Ranking nanobody variants against a reverse transcriptase zinc-binding domain-containing protein

The target is a reverse transcriptase zinc-binding domain-containing protein from Plakobranchidae.

Target sequence: MGKTGRAMYRHMNSTKPKDDIRSIPRKDQATIFRLRTEHAPLNQHLNRTNPEHPPMCPLCNHQFETVPHLLLHCPNLQDLRKQLLPTAPDINKTLYSNREQLMKTSTYYFMAMGRRAAAQRPLDY

Starting nanobody, numbered sequentially along the chain: QLQLVESGGGLVQAGGSMRLSCAASRNIEFNRVGWHRQAPGKQRELVAKIHGLRPDYADSVKGRFTISRDNTKNTVYLQMNSLKVEDTAVYYCAAYDFDNERMYWGQGTQVTVSS

Structure prediction before any mutation:
Amino acid sequence: MGKTGRAMYRHMNSTKPKDDIRSIPRKDQATIFRLRTEHAPLNQHLNRTNPEHPPMCPLCNHQFETVPHLLLHCPNLQDLRKQLLPTAPDINKTLYSNREQLMKTSTYYFMAMGRRAAAQRPLDY
Amino acid sequence: QLQLVESGGGLVQAGGSMRLSCAASRNIEFNRVGWHRQAPGKQRELVAKIHGLRPDYADSVKGRFTISRDNTKNTVYLQMNSLKVEDTAVYYCAAYDFDNERMYWGQGTQVTVSS
Repeated sequence: MGKTGRAMYRHMNSTKPKDDIRSIPRKDQATIFRLRTEHAPLNQHLNRTNPEHPPMCPLCNHQFETVPHLLLHCPNLQDLRKQLLPTAPDINKTLYSNREQLMKTSTYYFMAMGRRAAAQRPLDY
Repeated sequence: QLQLVESGGGLVQAGGSMRLSCAASRNIEFNRVGWHRQAPGKQRELVAKIHGLRPDYADSVKGRFTISRDNTKNTVYLQMNSLKVEDTAVYYCAAYDFDNERMYWGQGTQVTVSS
């Protein structure tokens, strides 16, 4: 069963968390929605549409690259999580939050994607 | 921040085996770690690397060399079998630190394969 759409509905139906999504710039809204719906171009998502595309996280290469892995678990993003995400983060705190935190989560995503791109260069560069 | 120390090199006859060790000053489980070598007058070349669960090898050593990791000892190994004279080189351990986007290098260990 796919996690798109359903993940978004689950979080909207819980005890009313803060959700200031409409108060942030359109670019950041698009980022947050892609993360909520698991349609960001992460490797597990890409593997679903092309099975020859490996699903592994290119940063740690220990787990599939999913939205929860990116936001919550990847050991090679721990410093960015400590800087930008809440203490003991979870999907609700990171993706359904006040304006300040949603902007930090968007910043976290862009910084993580930059590190991800750098990690795909050859080892000996 | 990260120190790497190679050991295990020396003199070995062609056809023999040798294991190199790379001890790190801290946990390197999530680093990309590799072995490079440089023969006299040649450019340094990647021999093997390990990232997460995946090893990769240069074509010239496939089937003869094996890279492995022991995270309890913060150590990466290079098992070298069926050694050839052309494997003679200084072997360097290197690790990529994703937080700093920086490579760290050991001082190297000499491997000499005699015919």

All structures and binding outcomes here are computed predictions, and none has been measured.

Problem: The first candidate carries Gly52Tyr in the nanobody's CDR2, where the glycine only grazes target residues Cys60, Asn61 and His62. How does it compare with the starting design, the first incumbent?

Solution: It scores below the incumbent and is set aside. The model cannot place it reliably on the target, so its contacts are unknown. Glycine may suit this spot because it needs little room and allows unusual backbone angles.

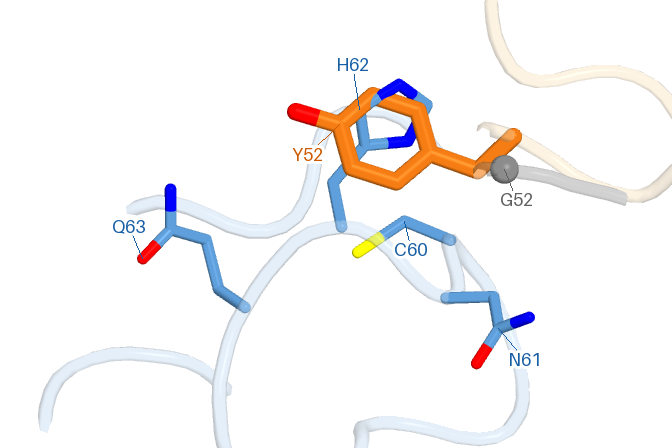
Gly52Tyr is overlaid on the earlier design's pose, with the old residue in gray, the new one in orange and target Cys60, Asn61, His62 and Gln63 in blue. Throughout, dashed lines are the polar contacts of just the one model drawn; the text follows the consensus of the predictions, so the two can differ.

Problem: In CDR3, Tyr96 makes only slight contact with target Ala118 and Leu123. What does Tyr96Leu do?

Solution: This candidate scores below the incumbent, and no dependable complex emerges. Such light contacts do not explain the loss, though the aromatic ring may help support the shape of CDR3.

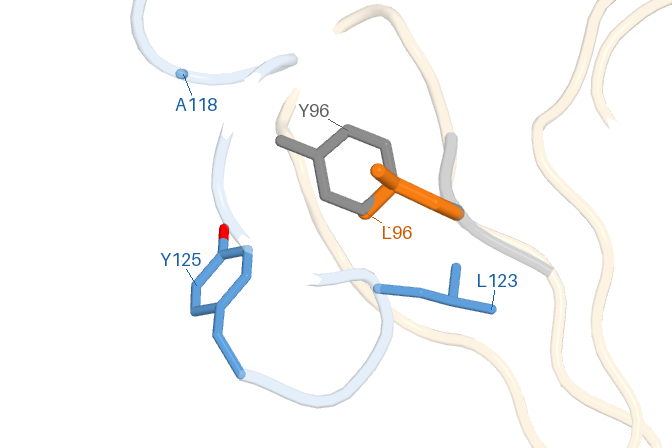
Tyr96Leu is overlaid on the earlier pose beside target Ala118, Leu123 and Tyr125.

Problem: Met103 in CDR3 rests against target Leu123. How does Met103Asp, which trades a nonpolar side chain for a short acidic one, fare?

Solution: It scores far above the incumbent and takes its place. Asp103 forms a salt bridge with target Arg121, which probably offers more in this design than the flexible methionine's contact with leucine.

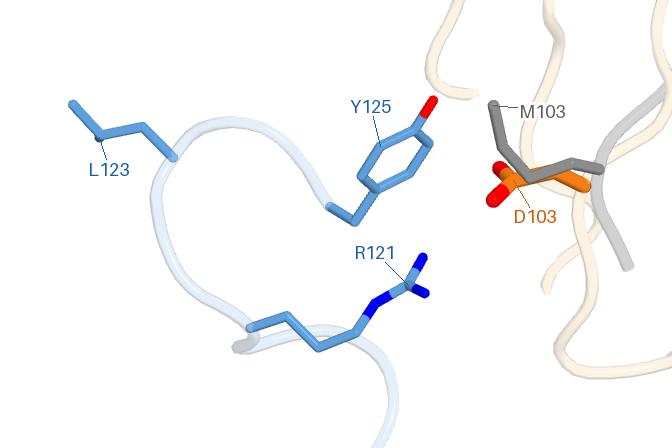
Met103Asp is shown with target Arg121, Leu123 and Tyr125.

Problem: Phe30 in CDR1 lies against target His62 and Pro75 and makes a backbone hydrogen bond to Asn76, while the nanobody's Gly52 skims the target loop from Cys60 to His62. What happens with Phe30Tyr and Gly52Ser together?

Solution: The pair scores far below the incumbent and has no reliable placement. A need for glycine at position 52 would fit both this result and Gly52Tyr, but this candidate cannot separate its two mutations.

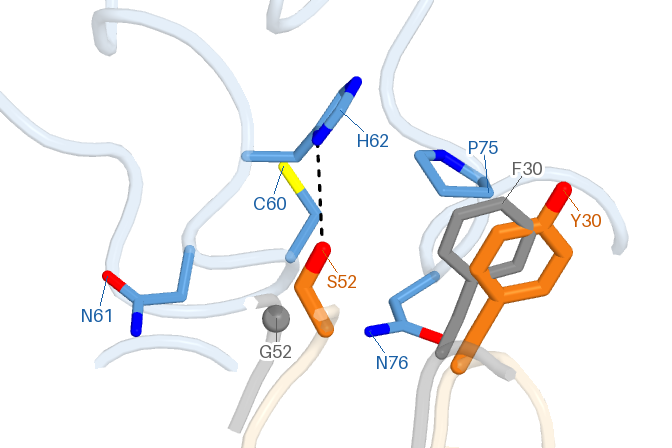
Phe30Tyr and Gly52Ser are shown with target Cys60, Asn61, His62, Pro75 and Asn76.

Problem: Glu101 in CDR3 sits against Ala118 in a target helix. Where does Glu101Trp rank?

Solution: The candidate scores far below the incumbent, and the model finds no convincing way to dock it. The bulky indole may fit poorly beside the helix, or the lost negative charge may matter.

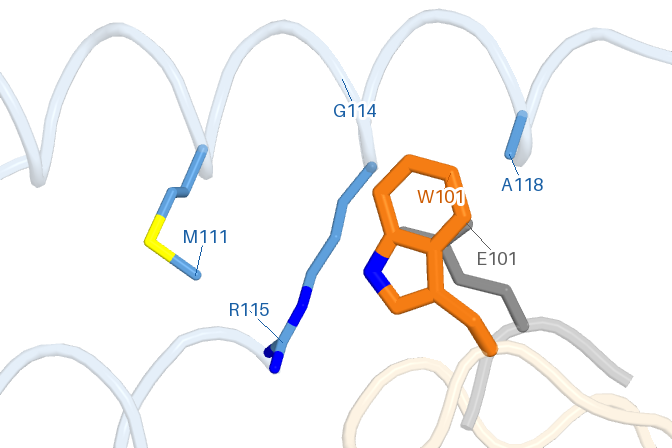
Glu101Trp is shown with target Met111, Gly114, Arg115 and Ala118.

Problem: Glu101Leu replaces the same glutamate, next to target Ala118, with a nonpolar side chain of similar size. How does it compare?

Solution: Leucine also scores far below the incumbent, again without a trustworthy complex. Bulk alone is therefore an unlikely explanation. Both replacements remove an acid that may complement the nearby target Arg115.

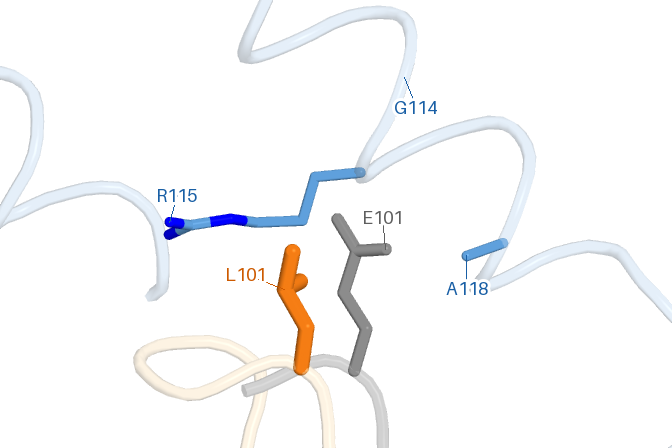
Glu101Leu is shown with target Gly114, Arg115 and Ala118.

Problem: Arg32 in CDR1 hydrogen-bonds to the backbone of target Ala119. Asp99 in CDR3 forms a salt bridge with target Arg115 but also lies near the like charge of target Asp79. What follows from combining Arg32Glu and Asp99Ser?

Solution: The combination scores far below the incumbent, and its position on the target is uncertain. A glutamate side chain cannot donate a hydrogen bond to a backbone carbonyl as arginine can, which is one possible cause, but either mutation could be responsible.

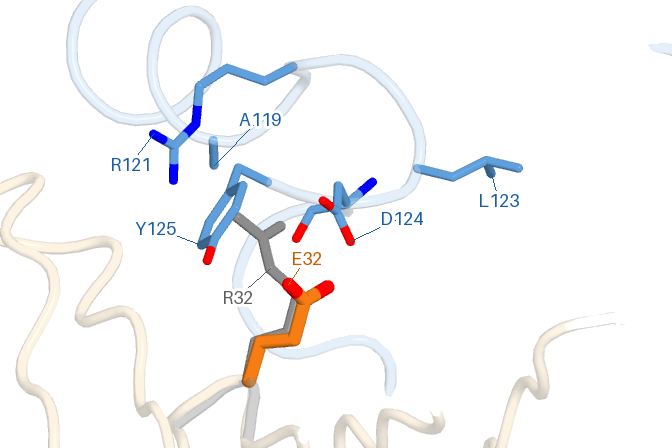
Arg32Glu is overlaid on the earlier pose beside target Ala119, Arg121, Leu123, Asp124 and Tyr125.

Problem: The next candidate pairs Phe30Tyr with Asp99Ser. In the incumbent, Phe30 meets target His62, Pro75 and Asn76, and Asp99 bridges to target Arg115 while lying close to Asp79. How does this pairing fare?

Solution: It scores above the incumbent, and both mutations are carried forward. Tyr30 keeps the phenylalanine's contacts, while Ser99 exchanges the salt bridge for a backbone hydrogen bond to target Arg115. Relief of repulsion from target Asp79 may help, although neither mutation is tested alone. The result also suggests that Gly52Ser and Arg32Glu drive the losses in the earlier pairs.

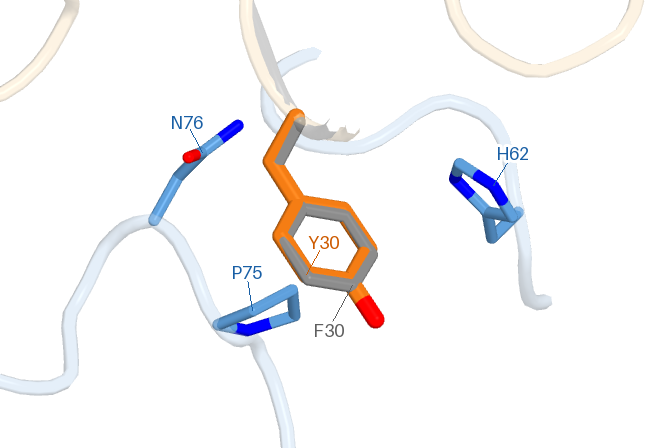
Phe30Tyr is shown with target His62, Pro75 and Asn76.

Problem: Phe98 in CDR3 nestles among target Leu59, Asn76 and Ala119, with a backbone hydrogen bond to Arg115. What is the effect of adding a hydroxyl through Phe98Tyr?

Solution: The candidate scores below the incumbent. Tyr98 keeps those contacts, adds a hydrogen bond to the backbone of target Leu59 and leans on Arg115, but the neighboring nanobody residue Ser99 loses its backbone bond to Arg115. That loss, or the cost of burying a polar group, may outweigh the additions.

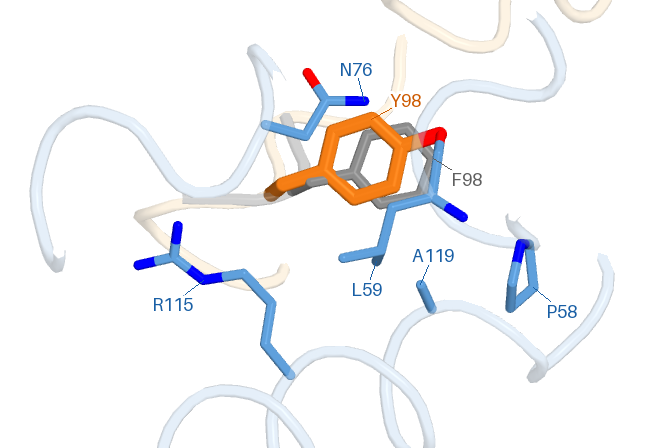
Phe98Tyr is shown with target Pro58, Leu59, Asn76, Arg115 and Ala119.

Problem: In the current incumbent, Asp103 in CDR3 no longer holds a consistent contact with the target. Where does Asp103Tyr rank?

Solution: Scoring above the incumbent, this candidate replaces it. Tyr103 lies against target Leu123. Elsewhere, framework His36 gains packing and a hydrogen bond with target Tyr125, and CDR2 His51 gains contact with target Cys60, although Ser99 loses its backbone bond to target Arg115. The rigid ring may seat the target's C-terminal loop better than aspartate or methionine does, and the Ser99 bond appears dispensable.

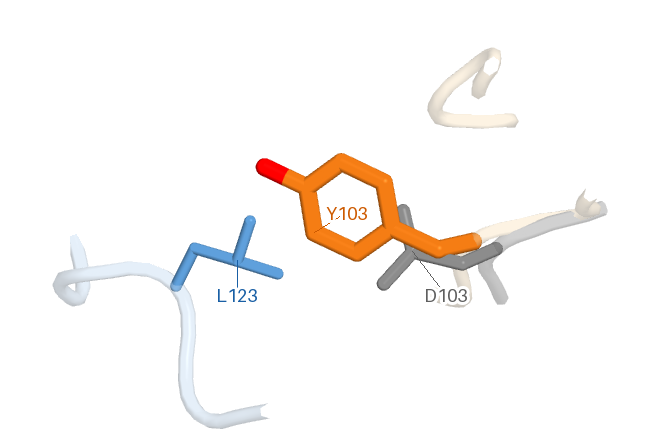
Asp103Tyr is shown with target Leu123.

Problem: With Tyr30, Ser99 and Tyr103 now in the nanobody, Glu101 still rests on target Ala118. How does Glu101Leu fare in this setting?

Solution: It scores far below the incumbent. Leu101 only brushes target Arg115. The nanobody's Arg32, Leu46 and Lys49 gain contact with target Leu123, but Arg44 and Leu46 let go of target Tyr125, and His51 loses its packing on target Cys60. These scattered changes suggest that the glutamate helps set the orientation of the whole nanobody.

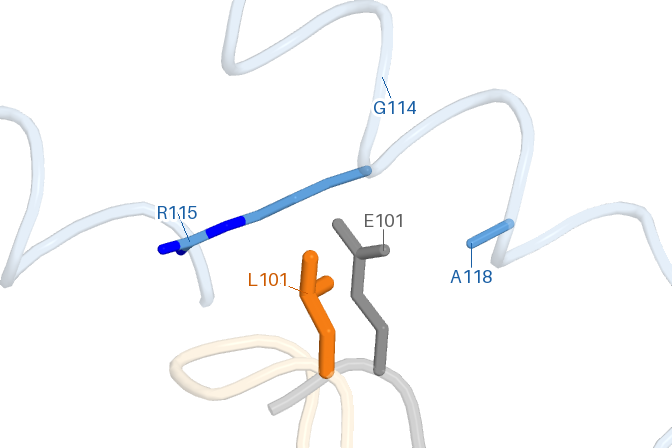
Glu101Leu is shown beside target Gly114, Arg115 and Ala118.

Problem: His51 in CDR2 hydrogen-bonds to the backbone of target Leu59, lies against Cys60 and Asn61, and makes a backbone hydrogen bond to Asn61. What does His51Tyr do?

Solution: The mutant scores far below the incumbent and cannot be placed with confidence. Histidine's compact ring probably puts a hydrogen-bonding nitrogen at a distance from this loop that the longer tyrosine cannot match.

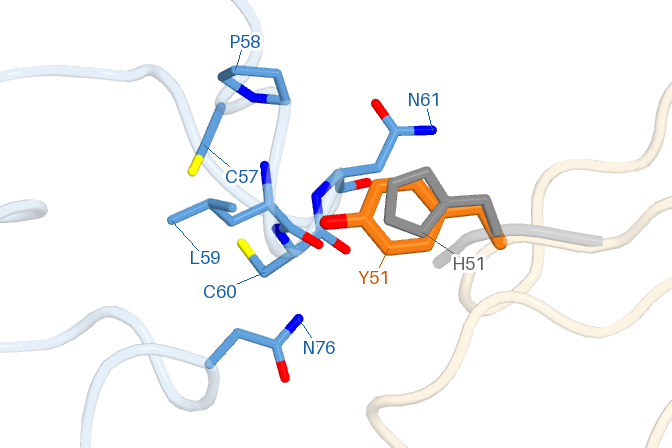
His51Tyr is overlaid on the earlier pose beside target Cys57, Pro58, Leu59, Cys60, Asn61 and Asn76.

Problem: Arg32 in CDR1 still hydrogen-bonds to the backbone of target Ala119. How does Arg32Pro compare?

Solution: Proline scores far below the incumbent, with no reliable complex to inspect. It has no hydrogen bond donor and restricts the backbone, so it may both remove the bond and distort CDR1.

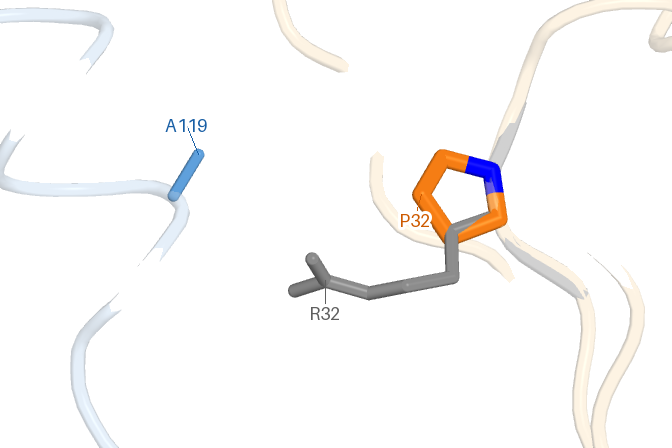
Arg32Pro is overlaid on the earlier pose beside target Ala119.

Problem: Arg32Lys puts a different positive side chain in place of the arginine that bonds to target Ala119. Where does it rank?

Solution: This candidate scores far below the incumbent. Lys32 still hydrogen-bonds to the backbone of target Ala119, so the contacts do not explain the drop. Arginine's longer reach or flat guanidinium group may matter beyond its charge.

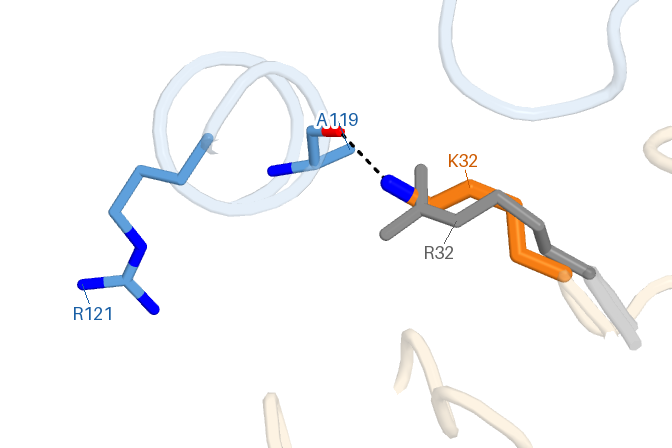
Arg32Lys is shown with target Ala119 and Arg121.

Problem: In the incumbent, Tyr96 of CDR3 sits against target Ala119. What is the effect of Tyr96Arg?

Solution: It scores far below the incumbent, and the model settles on no clear arrangement. Together with Tyr96Leu, this suggests that the aromatic ring supplies a shape that neither a branched nor a long, charged side chain can replace.

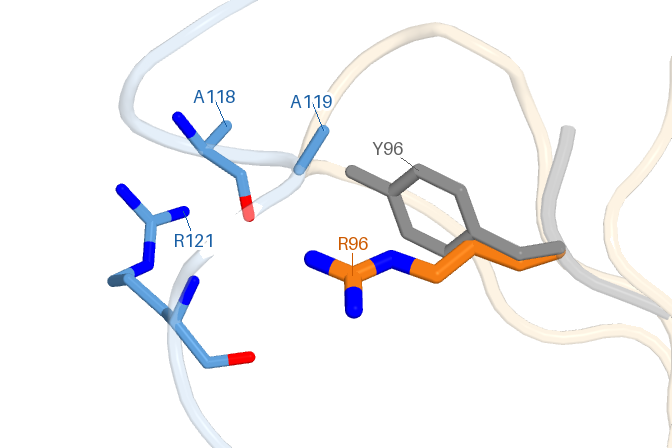
Tyr96Arg is overlaid on the earlier pose beside target Ala118, Ala119 and Arg121.

Problem: Arg32Glu, now on its own, reverses the charge of the CDR1 residue that bonds to the backbone of target Ala119. How does it fare?

Solution: The single mutation scores far below the incumbent and yields no dependable placement, so it could account for the earlier loss alongside Asp99Ser. Since proline and lysine also fare poorly, the preference seems to be for arginine itself.

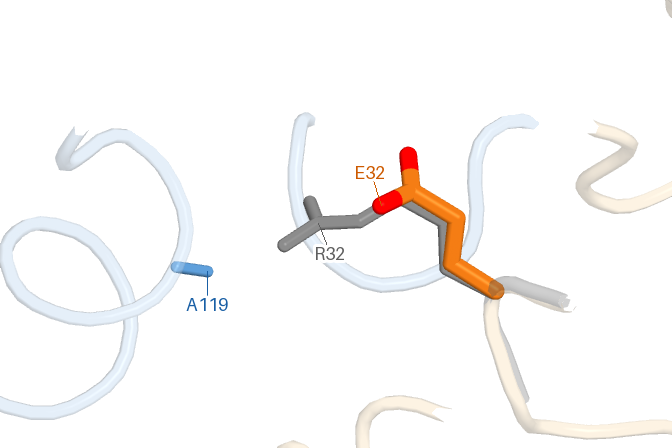
Arg32Glu is overlaid on the earlier pose beside target Ala119.

The best design overall carries Phe30Tyr, Asp99Ser and Met103Tyr relative to the start. It scores far above the starting nanobody, and its interface is predicted with moderate confidence.

Final sequence: QLQLVESGGGLVQAGGSMRLSCAASRNIEYNRVGWHRQAPGKQRELVAKIHGLRPDYADSVKGRFTISRDNTKNTVYLQMNSLKVEDTAVYYCAAYDFSNERYYWGQGTQVTVSS

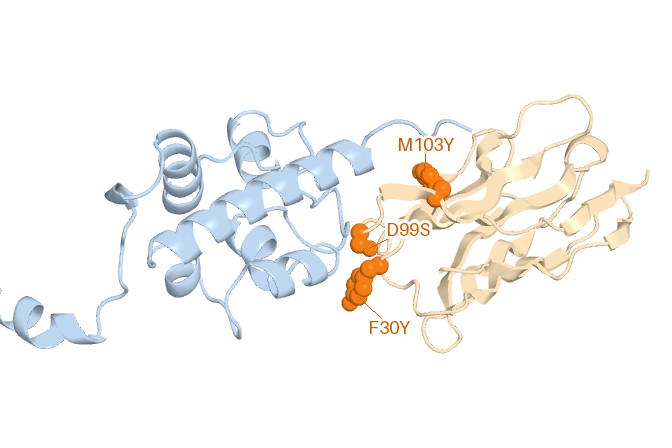
The whole final complex is shown with the target in pale blue, the nanobody in pale orange and the side chains that differ from the start as orange spheres.

The predictions favor a binder that engages three parts of this target. Along the target loops bearing Leu59 to His62, Pro75 and Asn76, they favor a compact, hydrogen-bonding histidine at nanobody position 51, glycine at 52, an aromatic ring at 30 and phenylalanine at 98. At the target helix spanning Arg115 to Ala119, they favor arginine at 32, tyrosine at 96 and glutamate at 101. A neutral serine at 99, in place of an acid near target Asp79, is favored at least when paired with tyrosine at 30. At the target's C-terminal Leu123 and Tyr125, they favor tyrosine at 103, accompanied by contacts from framework His36, Arg44, Leu46 and Trp105, none of which is varied here.

For predicted binding, the changes to avoid are replacing the nanobody's Arg32, even with lysine, making position 101 hydrophobic, enlarging 51 or 52, removing the ring at 96 and adding a hydroxyl at 98.